The target was the group II intron maturase-specific domain-containing protein from bacteria, possibly a single domain of the full protein.

Target sequence: MTGSSLADLAREINPIVRGWIGYYGRFYPSELVKSLKRINHYLMRWAMQKYKRLRRRRMRAWDGLGKAARLYPGLFAHWKLVRP

The starting design was a 64-residue minibinder with three helices: MSLFELGFRVIKRLAKEKVKNGEMSPEEAREILEKYKEEAEKSDDPEPFRSMIFFLDALEEIFR

The site was largely helical. Target I16, W20, Y23, Y24, Y42 and W46 offered a nonpolar, aromatic surface, accompanied by the charges of E12 and R38. The binder met it with L3, L6, V10 and R13 from helix 1 and a stripe along helix 3 that included F49, M52, F55, L56, L59 and F63. All structures and binding outcomes here were computed rather than measured. Each variant was made from, and compared with, the best design so far, called the template.

Against the target, the L6M/F49M variant was predicted to perform better than the starting template. In helix 1, M6 kept the contact with target I16 and also reached P15. In helix 3, M49 preserved the packing and backbone hydrogen bond with target Y24, while binder M52 gained target L32. Flexible methionines may have fitted the surface more closely, although neither could be credited alone. Both were carried forward.

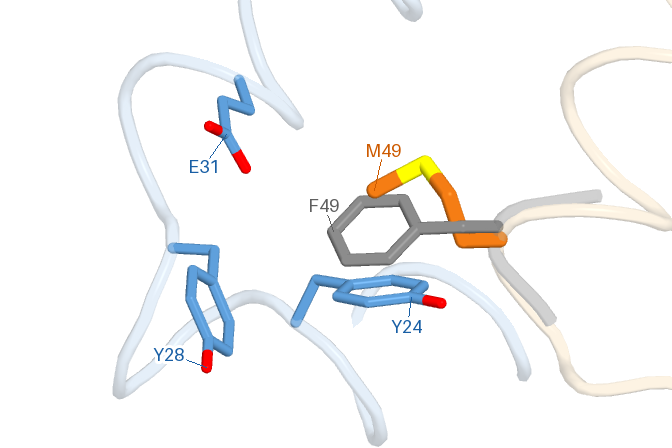
F49M beside target Y24, Y28 and E31, with the old side chain in gray, the new one in orange and target residues in blue. These views use one predicted model apiece and draw its polar contacts as dashes; the discussion ignores those that don't recur across predictions.

M52L probably gave a worse binder, according to the prediction. Leucine at this helix 3 position still met target W20 and S35 but lost L32, and a new hydrogen bond from binder E17 to the backbone of target S4 did not compensate. The longer, unbranched methionine seemed to fit better and was retained.

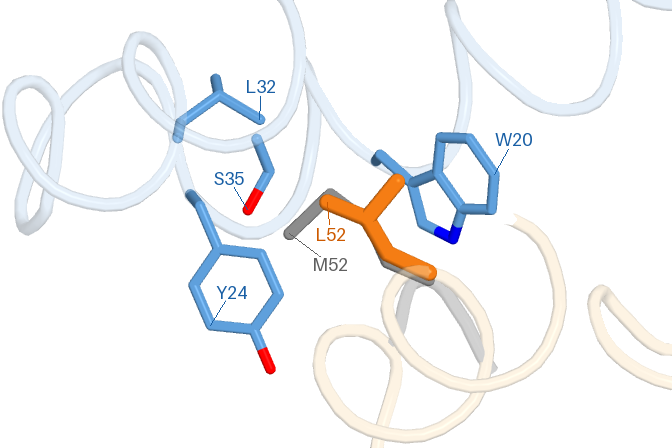
M52L among target W20, Y24, L32 and S35.

Relative to the template, M49A/M52L made the design a far poorer predicted binder. No reliable binding arrangement emerged. Since M52L alone had cost less, shortening binder residue 49 probably added to the damage by removing its packing against target Y24. The pair was dropped.

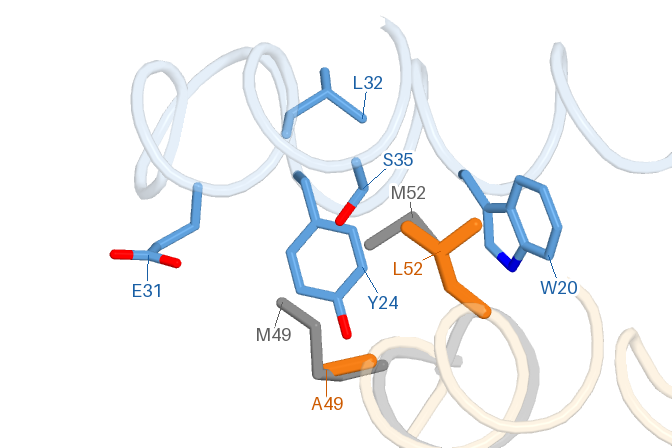
M49A and M52L with target W20, Y24, E31, L32 and S35.

The M6F/M49F variant was predicted to perform far worse than the template. It too could not be placed on the target with confidence and was discarded. Because M49F merely restored the starting residue, suspicion fell on F6, whose rigid ring may have been too bulky beside target P15 and I16.

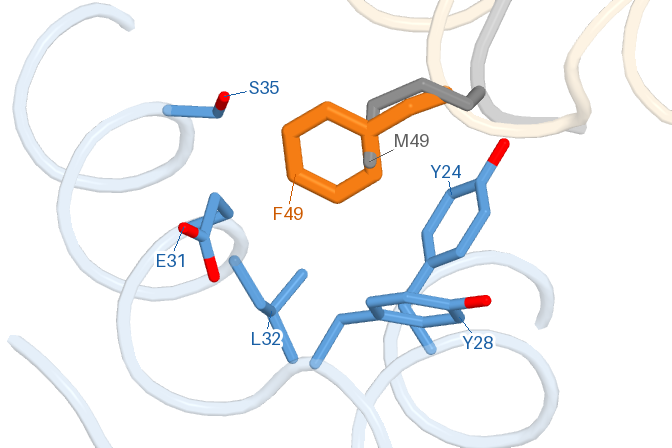
M49F with target Y24, Y28, E31, L32 and S35.

N21A was probably a neutral replacement, as computed. Neither asparagine nor alanine at this helix 1 position held a lasting contact with the target at this stage, and the template kept N21.

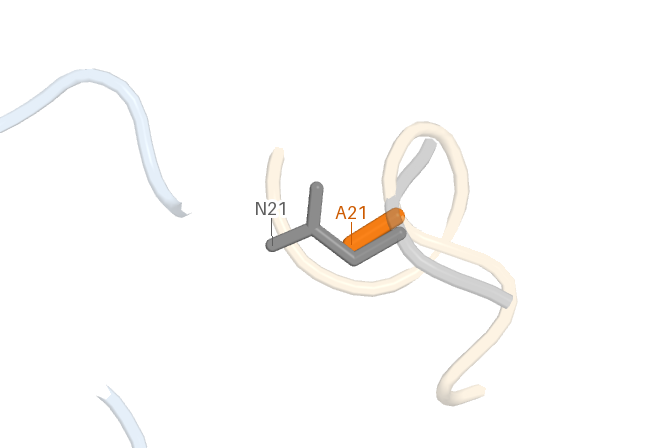
N21A, with no target residue near enough to draw.

Relative to the template, M52L/L56Y made the design a far poorer predicted binder, with no dependable placement on the target. In helix 3, L56 had rested against target S35 and R38. Since M52L alone had cost less, the larger tyrosine probably added crowding there. Neither replacement was kept.

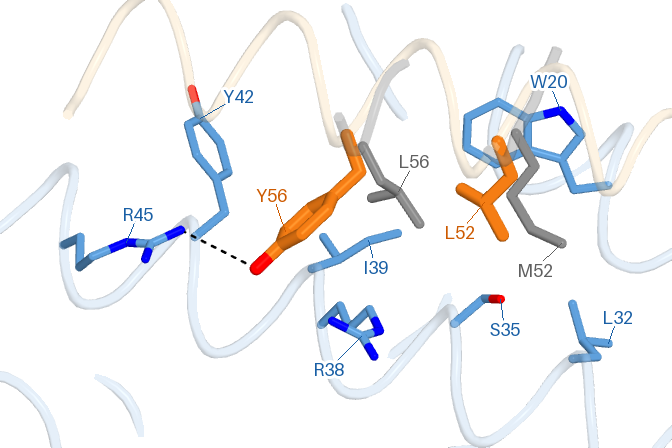
M52L and L56Y with target W20, L32, S35, R38, I39, Y42 and R45.

The E17L variant was predicted to perform worse than the template. The helix 1 glutamate had only grazed target G3 and S4, and leucine found no stable partner. Binder K18 also lost its hydrogen bond to target Q49, but these peripheral changes offered no firm explanation. E17 stayed.

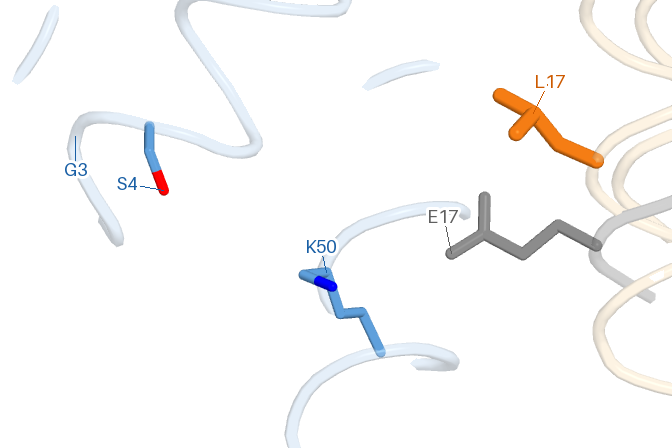
E17L near target G3, S4 and K50.

E39D/D45G probably gave a better binder, according to the prediction. Neither position, in helix 2 and the following loop respectively, made steady contact before or after. Elsewhere, binder L56 gained packing against target Y42, while binder M49 lost its backbone hydrogen bond to target Y24. Glycine permits unusual backbone angles and might have let helix 3 settle differently, but the two replacements were not separated. Both entered the template.

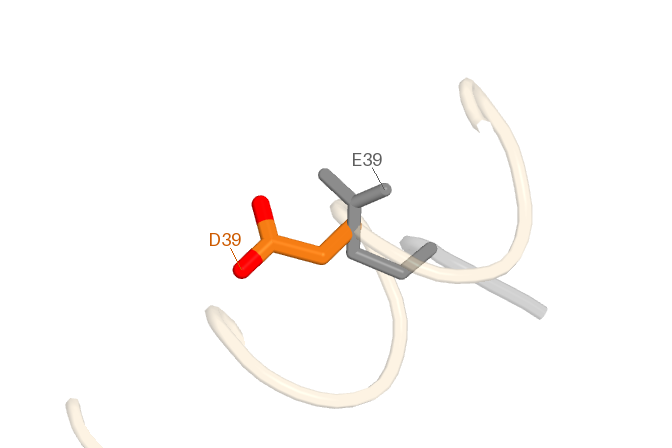
E39D, with no target residue within drawing range.

Relative to the template, K18A made the design a better predicted binder. Alanine in helix 1 gave up the hydrogen bond to target Q49, yet binder E17 now hydrogen-bonded to target W46, binder E23 lay against target Q49, and binder F63 reached target Y42. Removing the long lysine may have allowed its neighbors to approach the target. A18 was carried forward.

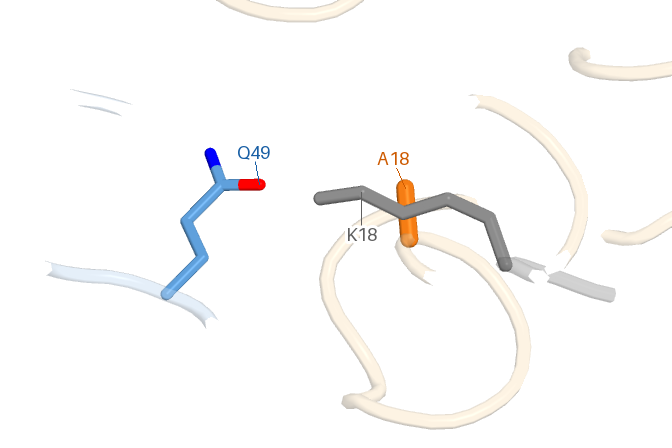
K18A beside target Q49.

Against the target, the V10I variant was expected to perform much worse than the template. Isoleucine in helix 1 kept the contact with target E12 and added I13. Binder M49 and M52 gained target E31 and L32 respectively, while binder P46 lost target Y23. The extra methyl group may have disturbed the seating of the helices, though the contacts did not explain so large a penalty. Valine was retained.

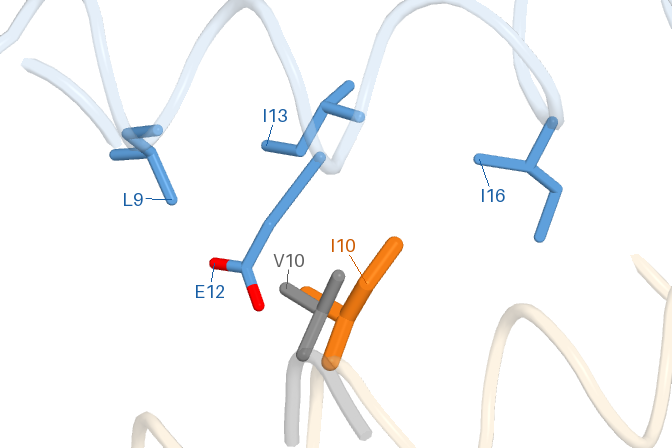
V10I among target L9, E12, I13 and I16.

L14E/I62V probably gave a far worse binder, as modelled. In helix 1, L14 had lightly touched target L9 and W46, whereas E14 packed against and hydrogen-bonded to target Y42. In helix 3, V62 lost a marginal contact with target Q49. Binder E17 lost its bond to target W46, and binder E60 exchanged a hydrogen bond with target Y42 for a salt bridge with R38. Burying a carboxylate among aromatic rings was a plausible cost, although I62V could have contributed. Neither was kept.

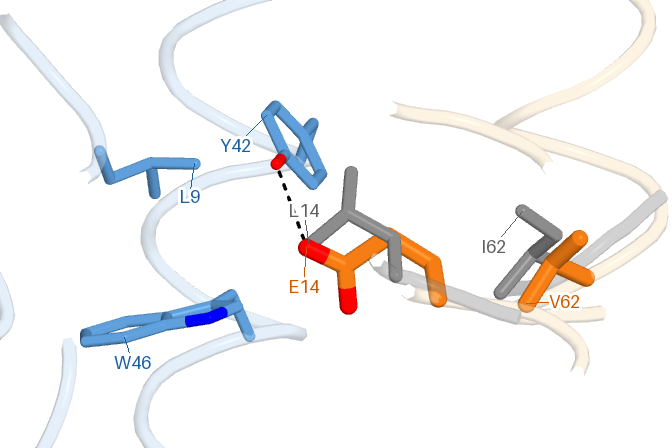
L14E and I62V with target L9, Y42 and W46.

Compared with the template, M52W made the design a far poorer predicted binder. Like methionine, tryptophan lay against target W20, Y24 and S35, and it even added a hydrogen bond to S35. Contacts alone therefore did not account for the result; the large, rigid ring may have fitted the space poorly. The template was unchanged.

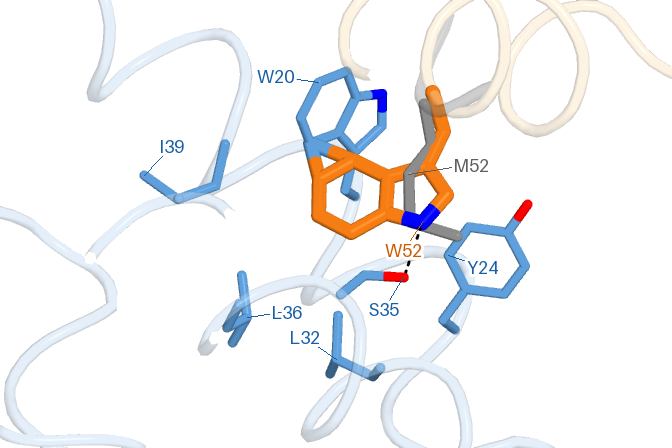
M52W among target W20, Y24, L32, S35, L36 and I39.

The M52I variant was computed to perform far worse than the template. Isoleucine kept target W20 and Y24 but lost S35, and the binder shifted. Binder L3 gained target W20 and Y23, and binder M49 gained target Y28, while binder V10, E17 and E23 parted from target E12, W46 and Q49 respectively. Branching next to the backbone apparently suited this position badly, and methionine remained.

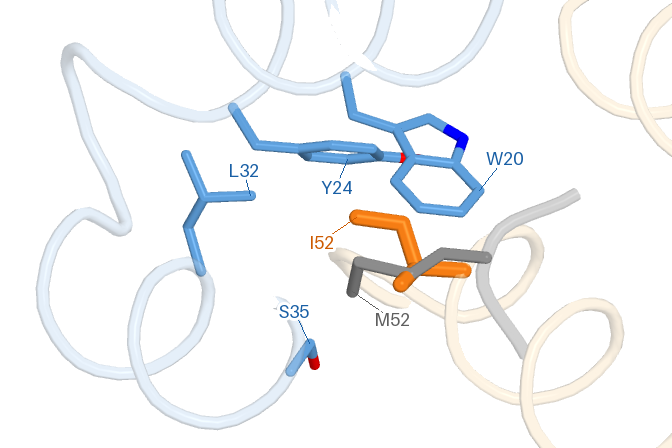
M52I among target W20, Y24, L32 and S35.

E60K probably gave a better binder, according to the prediction. The helix 3 glutamate had hydrogen-bonded to target Y42, whereas lysine only brushed R38 and Y42. Losing that bond and placing a positive charge near an arginine would ordinarily seem unfavorable, so the contacts left the gain unexplained. K60 joined the template.

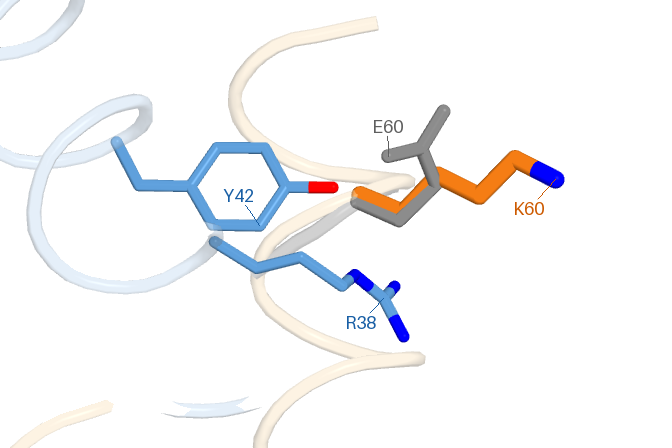
E60K beside target R38 and Y42.

Relative to the template, K12R/E28K left predicted binding about the same. The first replacement conserved a charge in helix 1 and the second reversed one in helix 2, but neither position engaged the target steadily before or after. The pair was not adopted.

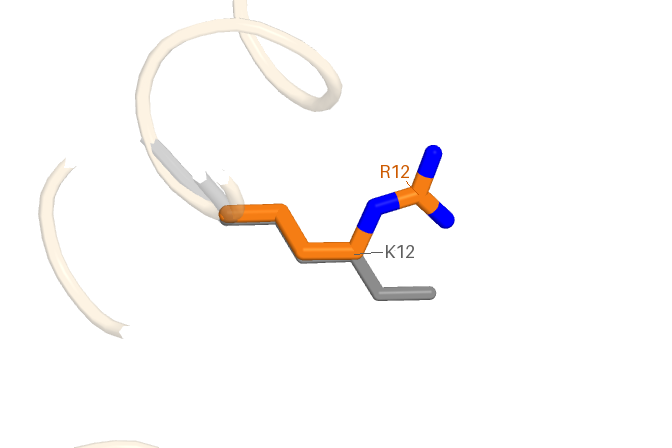
K12R, with no target residue close enough to show.

Against the target, the E23N/M52L variant was predicted to perform worse than the template. Binder loop residue N23 still met target Q49, and L52 still met target W20, Y24 and S35. The losses lay elsewhere: binder M6 left target P15, binder F55 left target I16, and binder N21 lost a hydrogen bond that it had by then formed with the backbone of target Q49. The result agreed with that of M52L alone, although a contribution from E23N could not be excluded. Both were set aside.

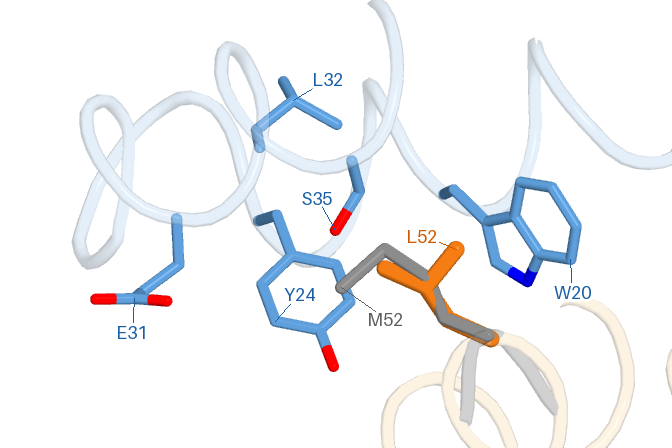
M52L with target W20, Y24, E31, L32 and S35.

The best design overall carried L6M/K18A/E39D/D45G/F49M/E60K. It was predicted to bind far better than the starting design, with a confidently modelled interface.

Final sequence: MSLFEMGFRVIKRLAKEAVKNGEMSPEEAREILEKYKEDAEKSDGPEPMRSMIFFLDALKEIFR

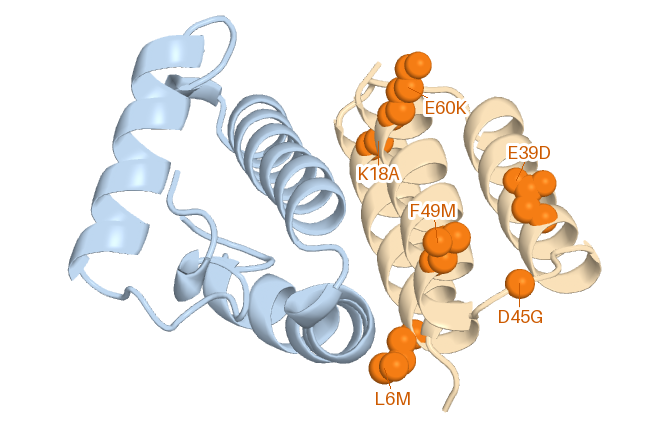
The whole final complex, with the target in pale blue, the binder in pale orange and side chains that differ from the start as orange spheres.

Taken together, the predictions favored a binder that laid a nonpolar helical face across the target's aromatic residues. On helix 3, P48 and M49 covered target Y23 and Y24, M52 and F55 met target W20, and L56, L59 and F63 gathered around target Y42, with F63 extending to target W46. Binder S51 added a hydrogen bond to target W20. On helix 1, L3, M6, V10 and L14 supplied further packing, while R13 formed a salt bridge with target E12 and E17 a hydrogen bond with target W46.

The clearest preference was for flexible, unbranched methionine at binder position 52, where leucine, isoleucine and tryptophan all lowered predicted binding. The predictions also favored methionines at 6 and 49 together, valine at 10, glutamate at 17 and a small alanine at 18, along with K60 and the D39/G45 pair for less evident reasons. They disfavored extra bulk at 10 and, on the weaker evidence of paired replacements, aromatic rings at 6 or 56, alanine at 49 and a negative charge at 14. Added contacts alone were a poor guide to predicted binding, which seemed to depend more on side chains that fitted without displacing their neighbors.